The target was antibiotic biosynthesis monooxygenase from Roseobacteraceae.

Target sequence: MHAVTVTFRARPNDATRFLAAIQRNAALSLLREPGCKRFDVCVAPDDPATVFLYELYVDEDAFELHKTTAHFKAFDAETRDWVTEKTVSRFTLTPQAEDVA

Starting nanobody sequence: QVQLQESGGGLVQAGGSLRLSCAASRSLSSIKAMNWYRQPPGMQRELVATIKRGGGIKYADSVKGRFTISRDRARNTVYLQMNSLKPEDTGVYYCNAVVTEGGGYIETEYWGQGTQVTVSS

Computed backbone of the complex, before any changes:
């Protein structure tokens, strides 16, 4: 599987509405994209403007497709003014011992 | 971390010119691409111009022939020269830097705070 991590830093005054927008995009990605298998939303415990995402896709093409969806484009457009930093990292998820049977 | 500081915005009459500056806190040679975006009143932020580390330049169709992006590596600064300004060029202009690490597997975008450009008719 293809794993993607995203770290956002939002403007402090926009942090609450940014988190709400991320949560909507996460829910829609899981609901509407068969290739999206996991979409975890995490917030830094001492900084509500820092949000970490852990996303799993069946493959890299599924992640590229995610970026073309209407819900992703709407999320990106709505939130672009609130974000000061966005880091995207890509990985291959390796099998775990109990998962390789 | 990359800090970006825009300057050079202001009020100008249609047909006039402004030069925007974006000072980066990191060497431009360590930055994959520097971009200018603008946000017109009540609209979404849109890409205006790109300058890549290797020298590749792109412009939005709406500004081609009027705007020029350039850089000064000694000052770690990227410029947007805006000529023949129109009222529709009004908006907040944002500097954006794209940095890659890990052979391209890690990509980070940084944004400045923006500078206002107002073009009066």

All structures and binding effects described here were predicted by computation, and none was measured in an experiment.

The first variant, E109T in the binder's CDR3 loop (numbered sequentially along the chain), was expected to make little difference. The starting nanobody could not be placed reliably on the target, whereas in the variant Thr109 formed a backbone-to-backbone hydrogen bond with target Lys86. Such a bond does not call for threonine in particular, and Glu109 was retained.

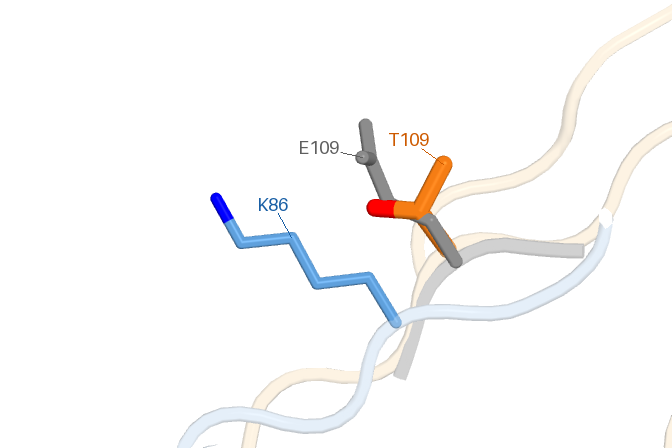
E109T is shown beside target Lys86, with the old side chain in gray, the new one in orange and the target in blue. Each close-up shows one of several predicted models, with close polar atoms joined by dashes; the text counts only contacts that most of the models share.

With I106T, also in CDR3, the modelled interface improved. The Ile106 design had offered no dependable contacts, but Thr106 hydrogen-bonded to target Ser89. Threonine keeps isoleucine's branched shape while being smaller and carrying a hydroxyl, which probably suited this polar neighbour. This became the best design so far.

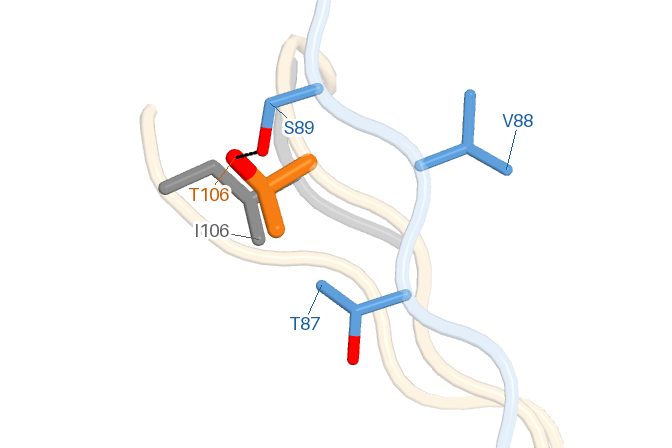
I106T is shown with target Thr87, Val88 and Ser89.

Two residues along the loop, T108Y was expected to hurt badly. Binder Thr108 had rested against target Glu85 and Thr87 and hydrogen-bonded to the latter, but with tyrosine the binding arrangement became uncertain. Tyrosine also has a hydroxyl, though at the far end of a large ring that may not have fitted. The substitution was dropped.

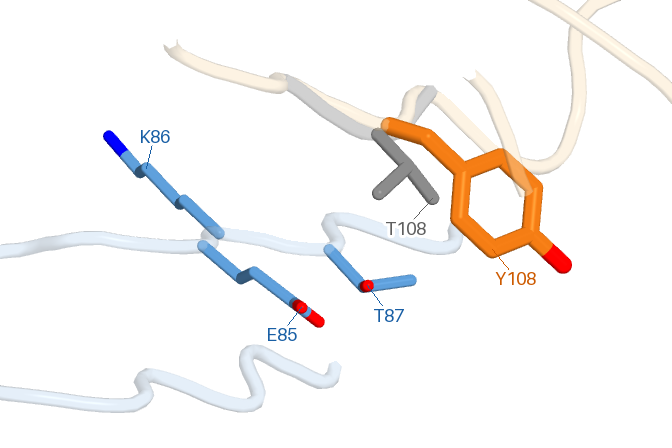
T108Y appears alongside target Glu85, Lys86 and Thr87.

The modelled interface deteriorated with Y110W, at the end of CDR3. Binder Tyr110 had lain against target Glu85, while the tryptophan variant had no reliable placement. The larger double ring was perhaps harder to accommodate, and Tyr110 stayed.

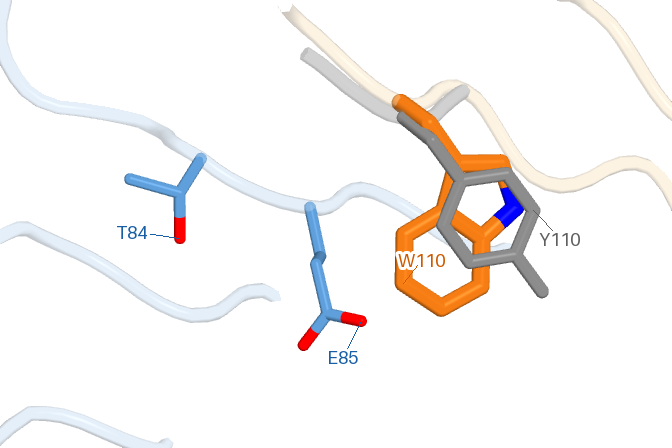
Y110W is drawn with target Thr84 and Glu85.

T108S was expected to help. Binder Ser108 kept threonine's hydrogen bond and close contact with target Thr87, but no longer touched Glu85. Serine is threonine without its methyl group, so the hydroxyl appeared to be the useful part, and shedding the methyl may have let the chains settle together more comfortably. The best design so far now carried I106T/T108S.

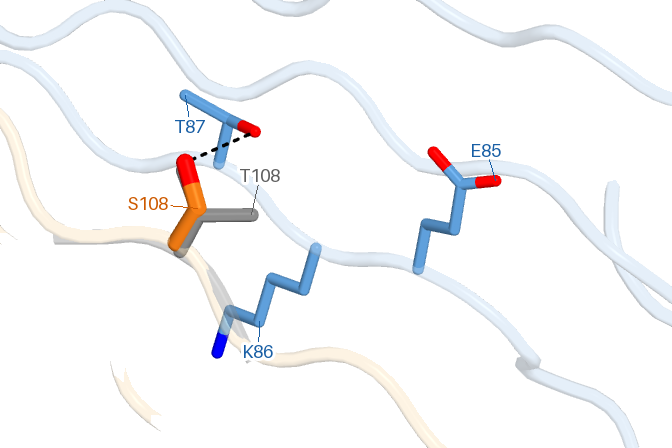
T108S is shown next to target Glu85, Lys86 and Thr87.

Under E109D, the modelled interface deteriorated. Binder Glu109 and Asp109 made the same main-chain hydrogen bond to target Lys86, so the contacts did not explain why shortening the acidic side chain had a cost. Glutamate was kept.

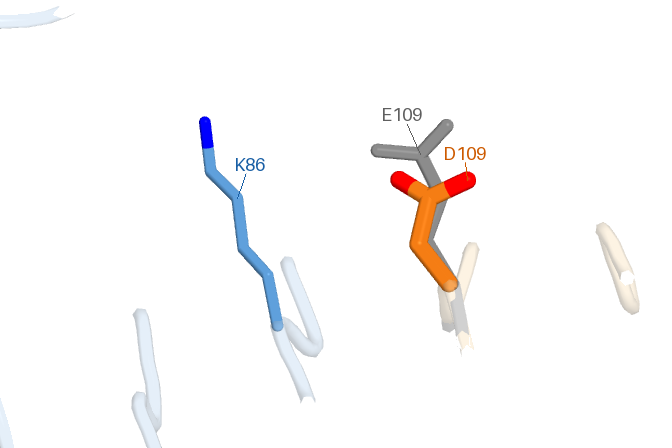
E109D is drawn beside target Lys86.

The next variant, S108E, was expected to hurt severely. Binder Ser108 had hydrogen-bonded to target Thr87 and sat against it, but with glutamate no convincing complex emerged. A long, charged side chain probably could not stand in for a hydroxyl held close to the backbone, and serine remained.

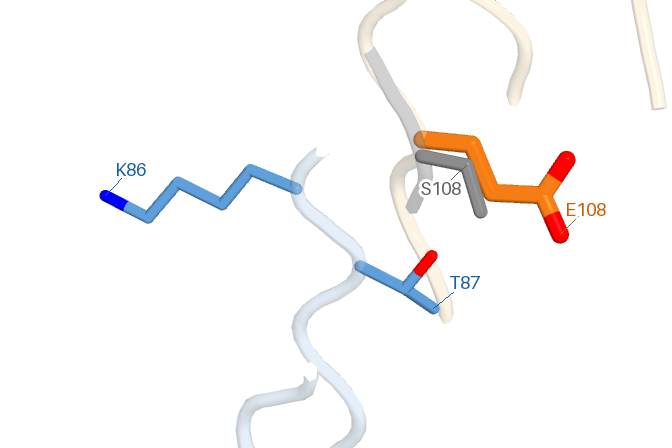
S108E appears with target Lys86 and Thr87.

E109N left the modelled interface about as good as before. Like glutamate, binder Asn109 bonded through its backbone to that of target Lys86. Tolerance of a neutral amide suggested that the negative charge was dispensable, despite the nearby lysine. With no clear gain, the substitution was not adopted.

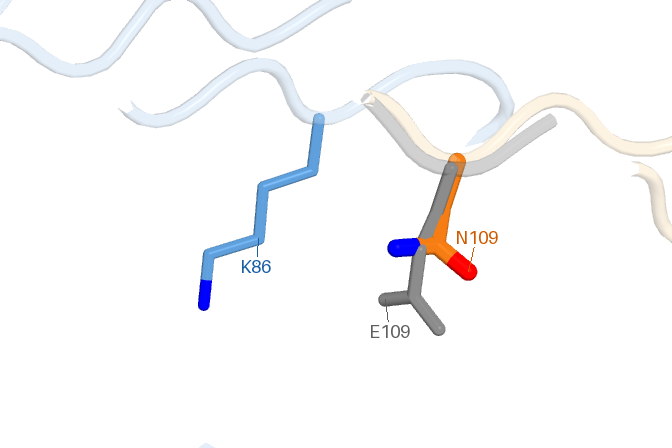
E109N is shown with target Lys86.

With Y105Q, earlier in CDR3, the modelled interface improved greatly. Binder Tyr105 had made a main-chain hydrogen bond with target Arg90 and leaned on Phe91. Gln105 preserved that bond, lay against Arg90 instead of Phe91, and added a hydrogen bond from its side chain to the Arg90 backbone. A flexible amide able to reach the target's main chain seemed more valuable here than an aromatic contact. The best design so far became Y105Q/I106T/T108S.

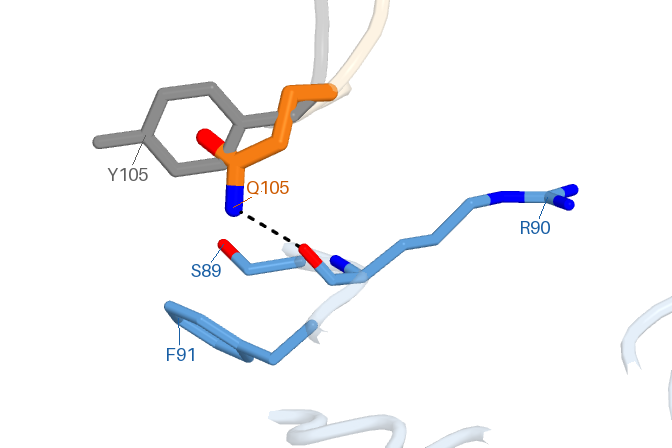
Y105Q is drawn with target Ser89, Arg90 and Phe91.

Q105W was expected to hurt. Binder Trp105 behaved much as tyrosine had, keeping the main-chain bond with target Arg90 and touching Phe91. Glutamine's side-chain hydrogen bond and packing with Arg90 were lost, and the larger ring apparently did not compensate. Gln105 was retained.

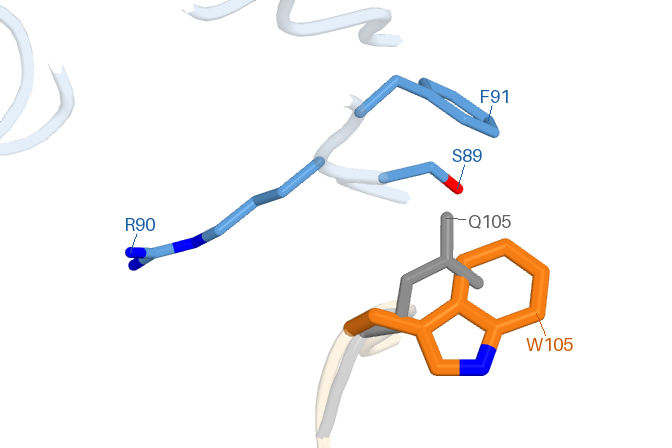
Q105W appears beside target Ser89, Arg90 and Phe91.

T106M made the modelled interface deteriorate. Binder Met106 lay against target Thr87, but lacked threonine's hydrogen bond to Ser89. Both hydrophobic residues tried here, isoleucine and methionine, fared worse than threonine, which pointed to the hydroxyl as the likely advantage. Thr106 stayed.

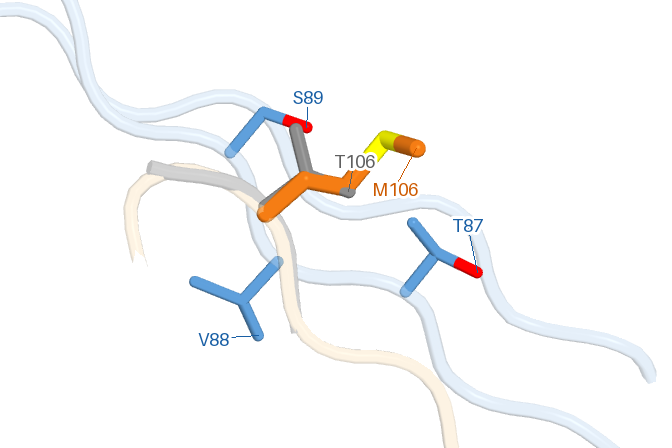
T106M is shown alongside target Thr87, Val88 and Ser89.

The modelled interface deteriorated sharply with S108Y. Binder Tyr108 still touched target Thr87 but lost serine's hydrogen bond to it. Elsewhere, binder Thr106 gained a close contact with target Ser89, which was evidently not enough to offset the damage. The variant was set aside.

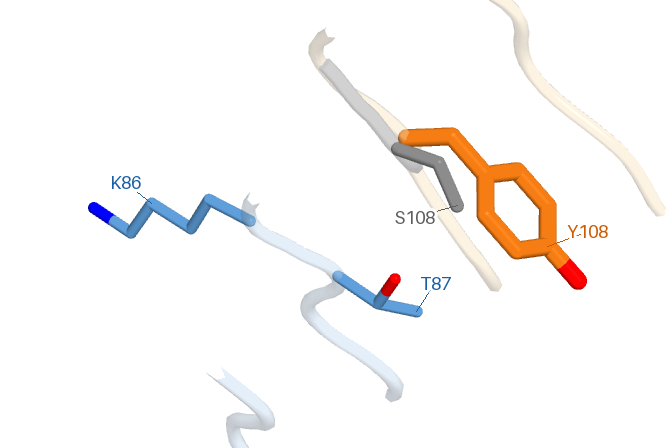
S108Y is drawn next to target Lys86 and Thr87.

E109D, now tried with Gln105 in place, was again expected to hurt. The backbone bond to target Lys86 persisted, leaving no explanation in the contacts. Since the similarly sized asparagine had been tolerated, one possibility was that a charge so near the main chain disfavoured the local conformation. Glu109 remained.

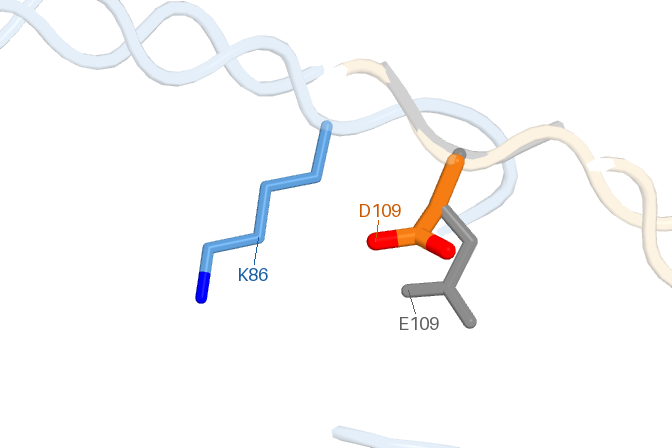
E109D appears with target Lys86.

S108K was expected to hurt considerably. Binder Lys108 kept contact with target Thr87 but not serine's hydrogen bond, while Arg45 in the binder's framework came to rest against target Arg80. Aromatic, acidic and basic replacements had now all done poorly at position 108, implicating size and the loss of a well-placed hydroxyl more than any one charge. Serine was kept.

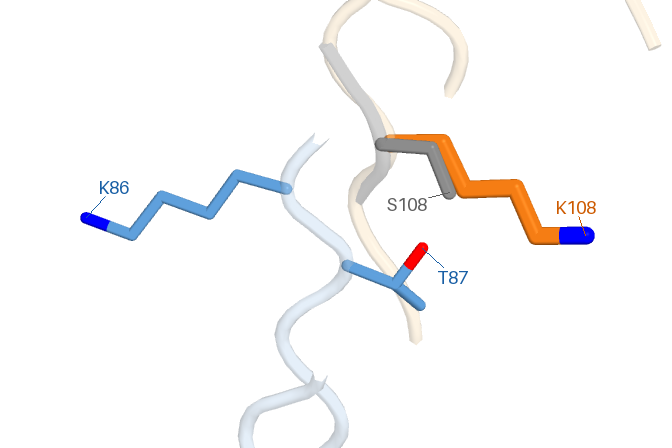
S108K is shown beside target Lys86 and Thr87.

With Y110F, the modelled interface held roughly steady. Binder Phe110 lay against target Glu85 as tyrosine had, suggesting that the ring supplied the contact and its hydroxyl added little. The best design so far retained Tyr110.

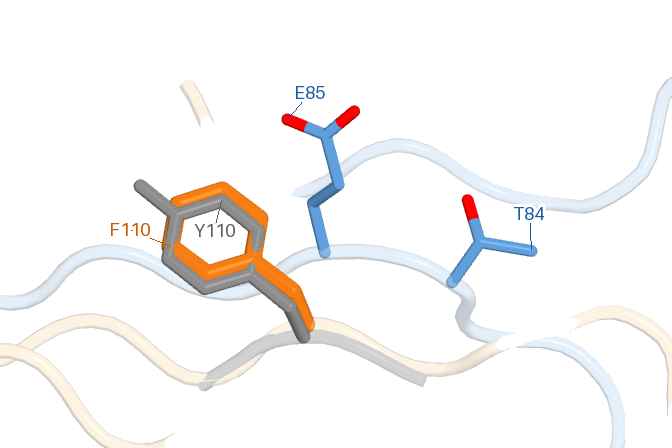
Y110F appears alongside target Thr84 and Glu85.

Q105S caused the modelled interface to deteriorate. Binder Ser105 kept only the main-chain bond with target Arg90, losing glutamine's packing and side-chain hydrogen bond. Although polar, serine was probably too short to reach, and the substitution was not carried forward.

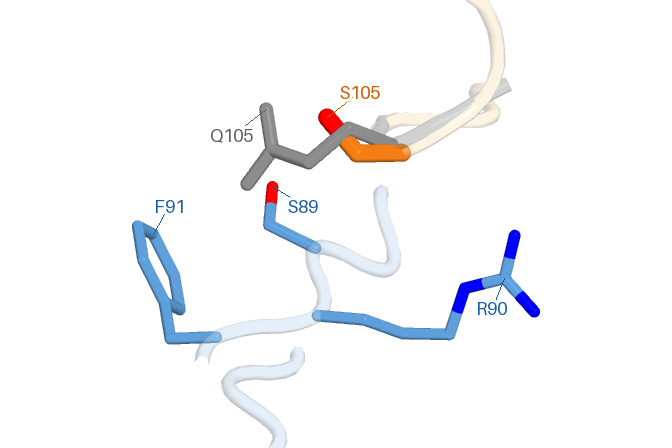
Q105S is drawn with target Ser89, Arg90 and Phe91.

The best design overall was Y105Q/I106T/T108S, whose modelled interface was greatly improved over the start and was predicted with confidence.

Final sequence: QVQLQESGGGLVQAGGSLRLSCAASRSLSSIKAMNWYRQPPGMQRELVATIKRGGGIKYADSVKGRFTISRDRARNTVYLQMNSLKPEDTGVYYCNAVVTEGGGQTESEYWGQGTQVTVSS

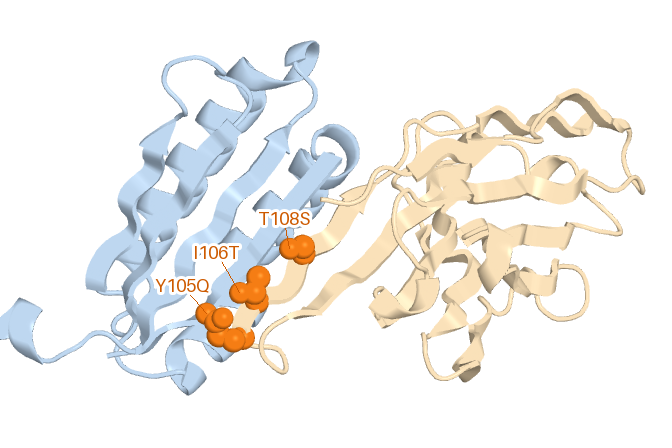
The whole final complex is shown with the target in pale blue, the binder in pale orange and the Y105Q/I106T/T108S side chains as orange spheres.

The predictions favoured a binder that ran alongside the target's strand from Thr84 to Phe91, much as neighbouring strands pair in a β-sheet. Binder Gln105, Glu107, Glu109 and framework Trp111 made backbone hydrogen bonds with target Arg90, Val88, Lys86 and Thr84, respectively, and Trp111 also rested against Thr84. Elsewhere in the framework, Gln39 hydrogen-bonded to Asp81 in a target helix, and Arg45 formed a salt bridge with the same residue while lying near the like charge of target Arg11. These framework residues and Glu107 were never varied, so their side-chain preferences remained untested.

Along the paired stretch, the predictions favoured glutamine at binder position 105 to reach the target's Arg90 backbone, threonine at 106 to bond with Ser89, and the small hydroxyl side chain of serine at 108 to bond with Thr87. Position 109 accepted glutamate or asparagine, and also threonine in the uncertain starting design, while 110 accepted either tyrosine or phenylalanine against target Glu85. They disfavoured aromatic residues or serine at 105, isoleucine or methionine at 106, aspartate at 109, tryptophan at 110 and, most consistently, a long or bulky side chain at 108.